Side-chain changes in a minibinder against a Rhizobium BON domain-containing protein

Target sequence: MVLRVDGHGWSLGSVEAGHCSAATKAAIKCALEASSEFDSTQIVVSMLGDFVVLEGFVRCRGDDELAVDVAAAIVGPTHVHNRLLCRGFPKRPN

Starting binder, 76 residues: SPEEDREAIEEMLNLAKNALKASRSAEELREARRDVRRLIERIVRRHRSPLVRKHGRMALNMIRAVRRVRRRRAAQ

The two are predicted to dock like this:
């Protein structure tokens, strides 16, 4: 469990200036969890200013690119920093 | 008011979350996501609050992101 800010629903009861970062992180985490195409359970989502940092592990080679695509769709491709590592399986077969 | 805007944003994001996580037949799932997307698109276009509109765009991007990854995987 990586998302700690109201992990079951959205909460924007905090300061409006900070809500963008928390809401963005929650949206990315939700979209990653909803993406059944790869295992996202070991991905850590962090915000650094306007940038999203993806850390942790994916199961298969290439799944990190899918995770980056999810985050990029929400914040833009130039605002995603990919620090994911593949845990050891080769690229998914055709 | 700020409280009403916060509640609208939370409701919108929860609708997107539920549309992404619903366990249904493939057709029901597409219909539910389409309905939620159309509702949020209307809010993004017309809501008085820029903050509500901004978060509506984020909710739409959540739905688009999941669909894009699914299509990319299907194309192999």

The site centred on the target helix running from about Val15 to Ser35, the loop after it, and a second helix carrying Asp69, Val70 and Ile74. The binder met this alanine-rich surface with its first and third helices. All structures and effects came from computational prediction, and none was confirmed by experiment. Each candidate was compared with its parent, the best design up to that point.

Candidate 1 carried R6I, L13I, M62I and Q76K. In the first helix, Arg6 had rested on target Leu12 and Leu13 on target Trp10. In the third, Met62 had touched target Trp10, Ala27 and Cys30, while the terminal Gln76 had no lasting partner. These changes were predicted to disfavor binding heavily. No reliable complex emerged, and the parent stayed. Branched isoleucine may have lacked the reach of methionine, though no single change could be blamed.

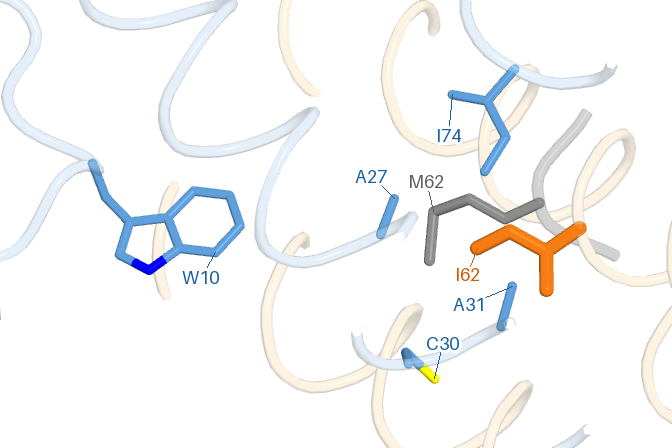
M62I near target Trp10, Ala27 and Cys30, with the old side chain in gray, the new one in orange and target residues in blue. Dashes in these pictures mark polar contacts in a single prediction; the description keeps to bonds found in a majority of the models.

Candidate 2 combined K17R, A65R, V69R and Q76Y. Lys17 had touched target Cys30, Ala65 had faced target Val70, and Val69 had sat among target Glu37, Phe38, Leu66 and Val70. Against the parent, modelled binding was far weaker. The binder could not be placed with confidence, plausibly because two long, charged arginines had replaced small residues on a closely packed surface.

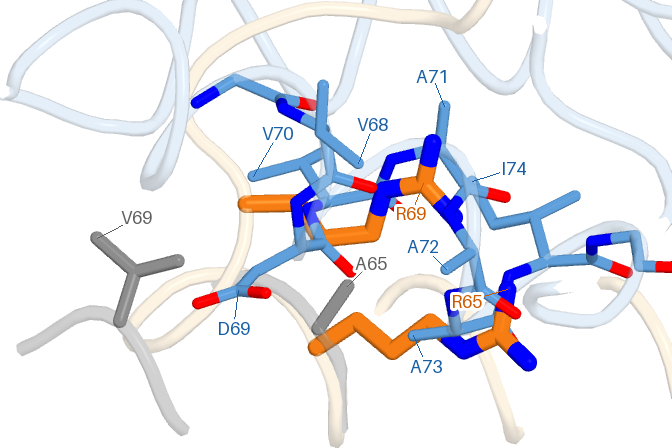
V69R and A65R, overlaid on the parent's pose, near target Asp69, Val70 and Ile74.

Candidate 3 made one change, R6F, at the arginine that had rested on target Leu12. The expected effect on affinity was large and beneficial. Phe6 lay against target Glu16 and His19, where a flat, uncharged ring probably packed better than a flexible arginine. Elsewhere, binder Asn61 gained a hydrogen bond to the backbone of target Ala73, and binder Lys21 lost its salt bridge to target Glu33. This candidate became the parent.

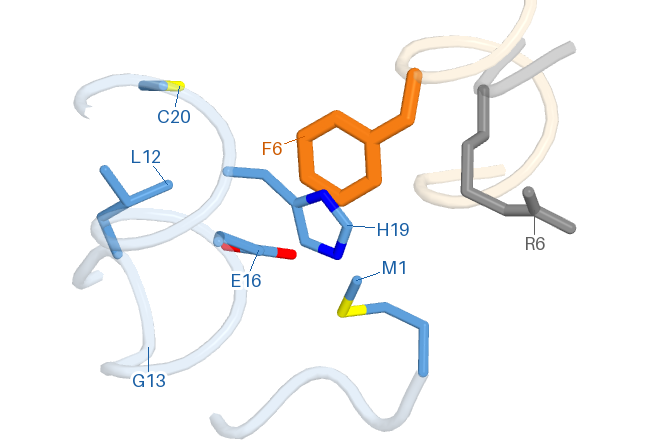
R6F beside target Leu12, Glu16 and His19.

Candidate 4 brought L20F, M62V, V66M and V69L. Leu20 and Val66 had shared target Ala34, with Val66 also on target Ala31. Met62 had spanned target Ala27, Cys30 and Ile74, and Val69 had touched target Glu37. With these in place, the binder was predicted to fall far short of the parent. There was no dependable pose to inspect. All four positions remained nonpolar, which suggested that shape mattered as well as hydrophobicity.

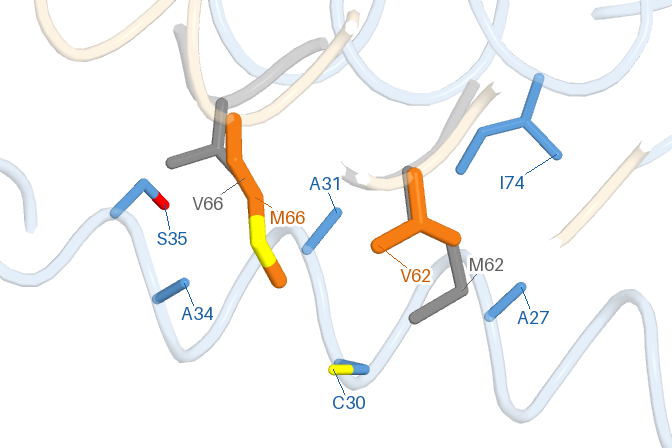
M62V and V66M opposite target Ala27, Cys30, Ala31 and Ala34.

Candidate 5 introduced F6P, K17R, N61Y and R70H. Phe6 had covered target Glu16 and His19, and Lys17 target Cys30. Asn61 and Arg70 had hydrogen-bonded to the target backbone at Ala73 and Ala34, respectively. The computed result was a large regression, with no trustworthy complex. Proline removed the ring and may have disturbed the helix, and both backbone bonds were put at risk.

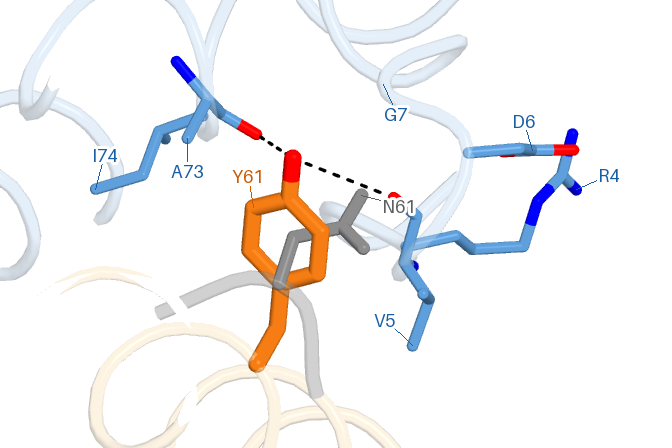
N61Y near target Ala73 and Ile74.

Candidate 6 carried E3M, H55W, V66S and R70N. Glu3 had no regular partner, His55 had touched target Cys20, Val66 had covered target Ala31 and Ala34, and Arg70 had reached target Ala34 and Glu37. The set was predicted to work strongly against binding. The pose was uncertain, but bulky tryptophan or a polar serine facing alanine methyl groups could have spoiled the fit.

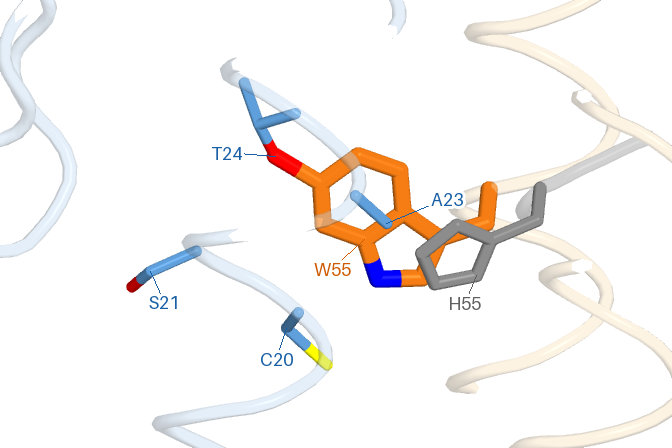
H55W beside target Cys20, Ala23 and Thr24.

Candidate 7 tested H55Q alone, replacing the histidine on target Cys20. Relative to the parent, predicted binding was weaker. Gln55 only grazed target Cys20, Ala23 and Thr24, so among these neighbours it seemed to give up the ring's packing for little return.

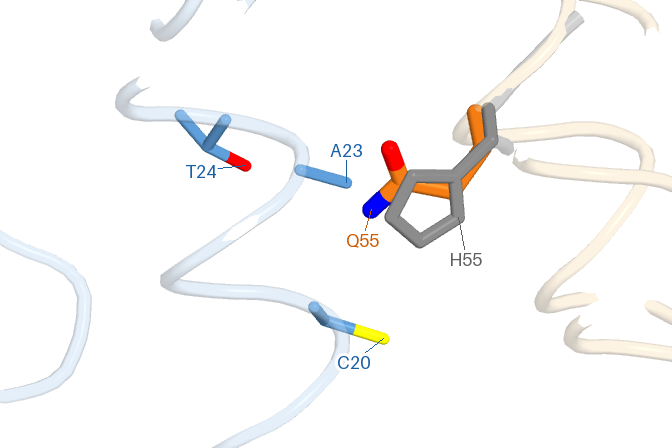
H55Q with target Cys20, Ala23 and Thr24.

Candidate 8 made R57Q, at a third-helix position with no persistent target contact. Essentially no effect on affinity was expected. Glutamine also stayed clear of the target, which probably explained the indifference, and the parent was kept.

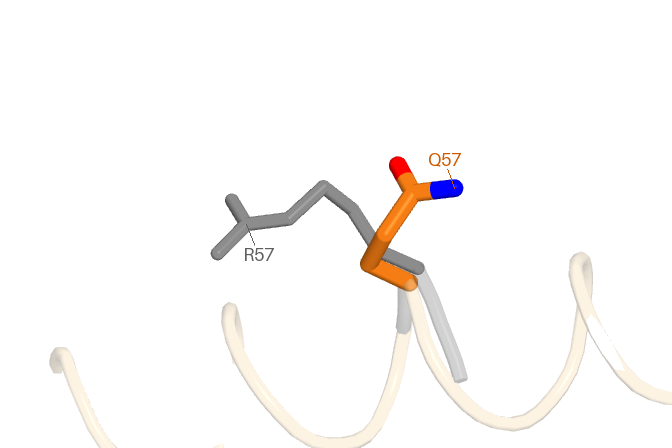
R57Q, with no target residue near enough to draw.

Candidate 9 changed the third helix with L51T, H55Q, M58I and V69L. Leu51 and His55 had touched target Cys20, Met58 had spread over target Ala23, Thr24, Ala27 and Ile74, and Val69 had met target Glu37. With these in place, the binder was predicted to outbind the parent. Thr51 stayed on target Cys20, Gln55 hydrogen-bonded to target Thr24, Ile58 fitted against target Thr24 and Ile74, and Leu69 reached target Val70 as well as Glu37. Since H55Q alone had been unfavorable, the shorter Ile58 may have made room for the new bond, or the other changes may have outweighed a cost. All four were carried forward.

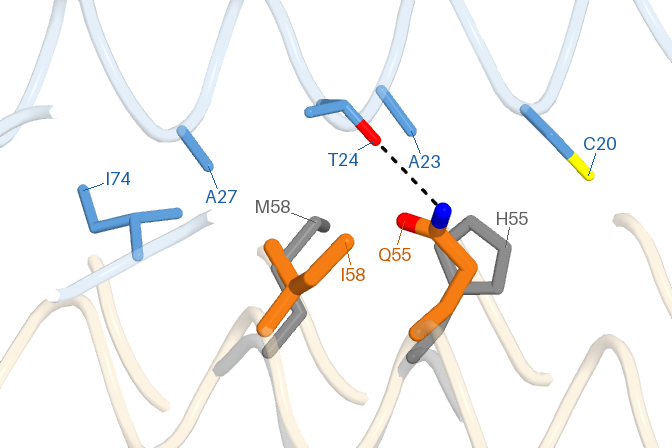
M58I and H55Q near target Cys20, Thr24 and Ile74.

Candidate 10 combined E10K, I58V, A65S and R72E. Glu10 had hydrogen-bonded to target His19, Ile58 and Ala65 had shared target Ile74, and Arg72 had formed a salt bridge with target Asp69. The prediction was a steep step back from the parent, without a credible pose. Glu72 would have faced a like charge, a plausible cost alongside the other charge reversal and thinner nonpolar packing.

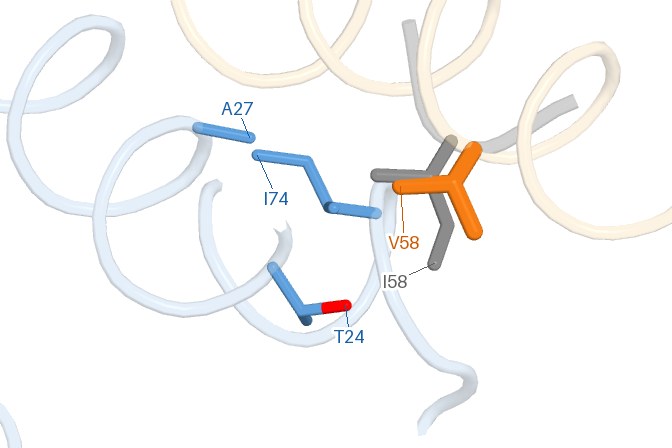
I58V, overlaid on the parent's pose, with target Thr24, Ala27 and Ile74.

Candidate 11 brought E3H, F6L, K17N and R70L. Glu3 had been free, Phe6 had covered target Val15, Glu16 and His19, Lys17 had touched target Cys30, and Arg70 had bonded to the backbone of target Ala34. The modelled influence on binding was about neutral. His3 and Leu6 reached target Met1, with Leu6 also on target Leu12 and His19. Asn17 added target Val5, and Leu70 leaned on target Glu37. New packing near the target's N-terminus may have offset the lost ring and hydrogen bond. The parent stayed.

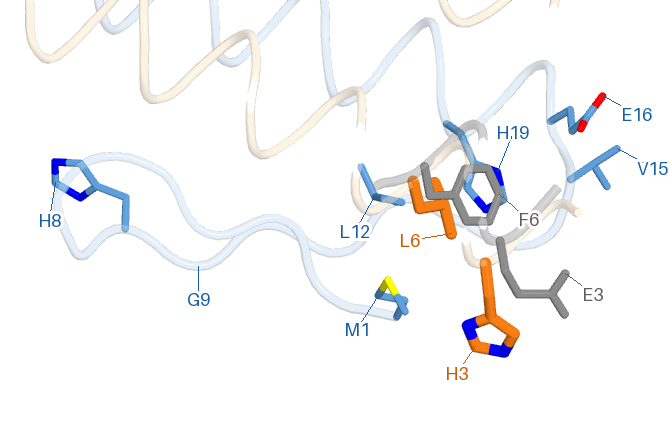
F6L and E3H near target Met1, Leu12 and His19.

Candidate 12 introduced E3D, F6E, M62F and Q76R. Phe6 had lain on the patch around target His19, Met62 on target Ala27 and Cys30, and Gln76 on target Asn94. Compared with the parent, computed binding was much weaker, and no convincing complex formed. Glu6 may have been repelled by target Glu16, and a rigid ring at binder position 62 may have crowded the interface.

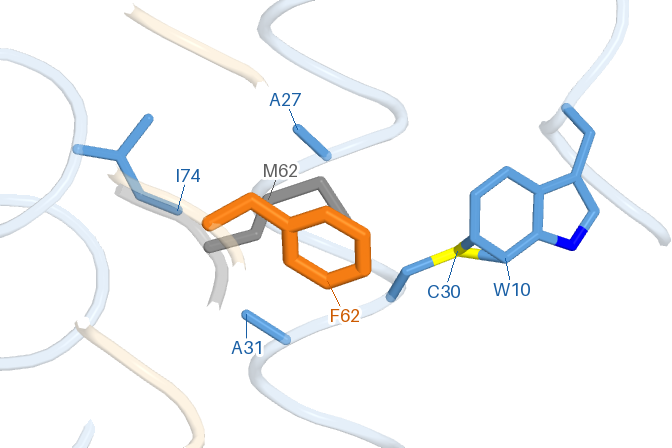
M62F among target Trp10, Ala27, Cys30 and Ile74.

Candidate 13 carried F6Q, I9H, Q55V and N61W. Phe6 and Ile9 had both touched target His19, while Gln55 had bonded to target Thr24 and Asn61 to the backbone of target Ile74. The expected effect on affinity was severely detrimental. With the pose unresolved, the cause could only be inferred: two nonpolar contacts had turned polar, and two hydrogen-bonding amides were gone.

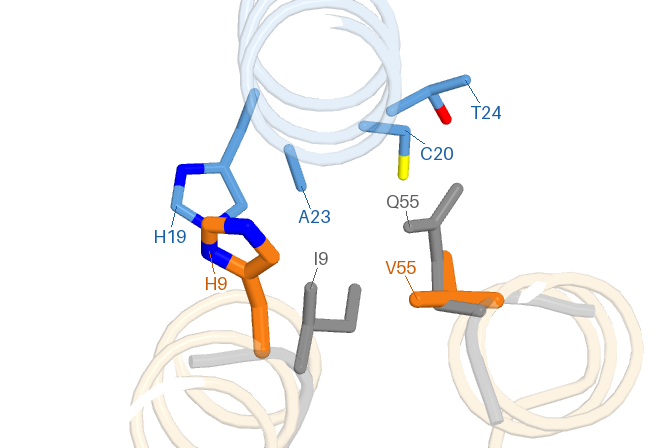
Q55V and I9H, overlaid on the parent's pose, near target His19 and Thr24.

Candidate 14 combined F6Y, R64P, V66A and R70A. Phe6 had covered the target's His19 patch, Arg64 had brushed target Ala73, and Val66 and Arg70 had both engaged target Ala34. So changed, the binder was predicted to underperform the parent by a wide margin, and its placement was unreliable. Proline within the third helix was a likely culprit, although the two alanines also removed contacting atoms.

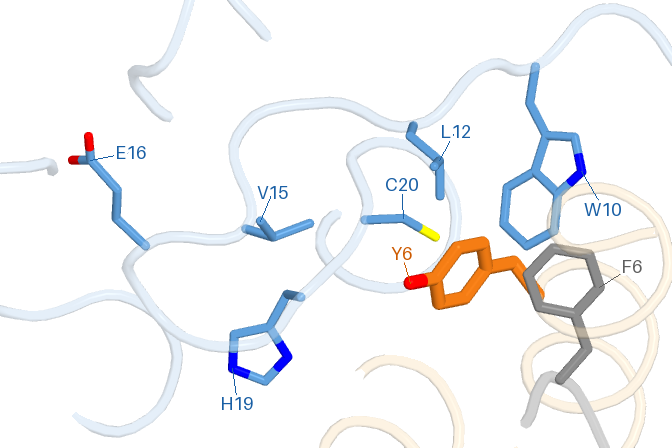
F6Y beside target Val15, Glu16 and His19.

Candidate 15 made F6Y, I9V, E10Y and R70G. Phe6, Ile9 and Glu10 had surrounded target His19, and Arg70 had bonded to the backbone of target Ala34. The computed outcome was a regression from the parent. Tyr6 hydrogen-bonded to the backbone of target Glu16 and Tyr10 to target His19, but Val9 and Gly70 hardly reached the target. The new bonds apparently did not repay the lost contacts, and glycine may have loosened the helix.

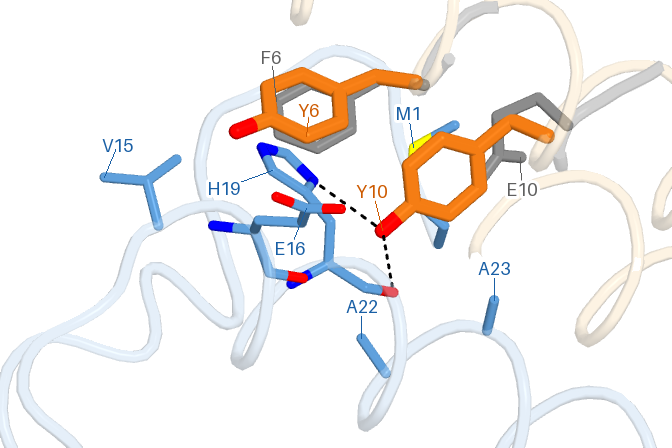
F6Y and E10Y near target Glu16, His19 and Ala23.

Candidate 16 applied R57Q to the current parent, in which Arg57 still lacked a stable target partner. The change was predicted to be neutral for binding. Gln57 likewise stayed off the target, and binder Leu69 lost touch with target Val70 at no evident cost. The change was not kept.

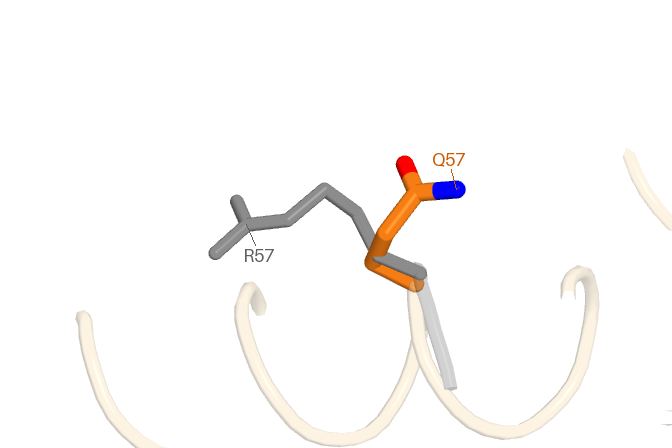
R57Q, with no target residue within drawing range.

Candidate 17 made R68N, at a third-helix arginine that had skimmed target Ala73. Against the parent, modelled binding was about equivalent. Asn68 held no lasting contact, suggesting a peripheral position, and the parent remained.

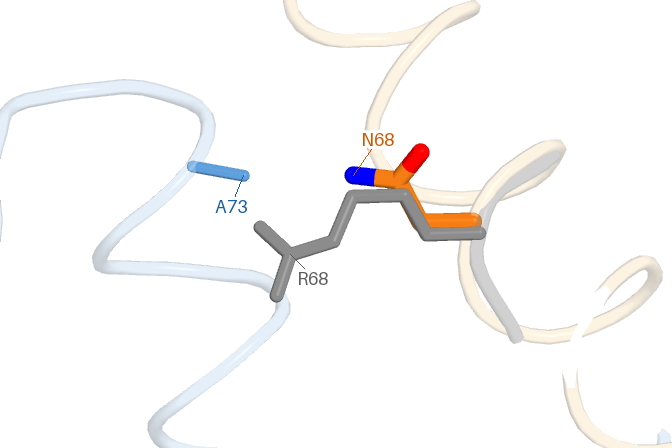
R68N near target Ala73.

The best design was candidate 9, carrying R6F, L51T, H55Q, M58I and V69L. Its interface was modelled with confidence, and its predicted binding was far better than that of the starting binder.

Final sequence: SPEEDFEAIEEMLNLAKNALKASRSAEELREARRDVRRLIERIVRRHRSPTVRKQGRIALNMIRAVRRLRRRRAAQ

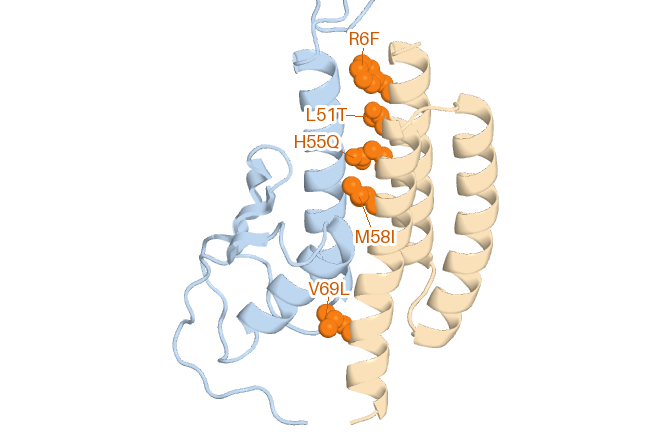
The final complex, with the target in pale blue, the binder in pale orange and side chains that differ from the start as orange spheres.

Overall, the predictions favored phenylalanine at binder position 6, against target Val15, Glu16 and His19, the only gain traced to a single change. Leucine there was tolerated alongside other changes. Binder Ile9 and Glu10 completed the patch around target His19. Along the third helix, the predictions favored Thr51, Gln55, Ile58 and Leu69 as a group, with Gln55 bonding to target Thr24. Nonpolar Met62, Ala65 and Val66 of the binder covered the small residues from target Ala27 to Ala34, plus target Val70 and Ile74. At the rim, binder Asn61 and Arg70 bonded to the target backbone and Arg72 paired with target Asp69, though their separate worth was untested. Binder positions 57 and 68 each accepted a neutral amide.

The predictions disfavored Gln55 without its accompanying changes. They also disfavored combinations that reshaped Met62, put charged or polar groups at binder positions 65 and 66, set acids opposite target Glu16 or Asp69, or placed proline in a helix, although none of those features was examined alone.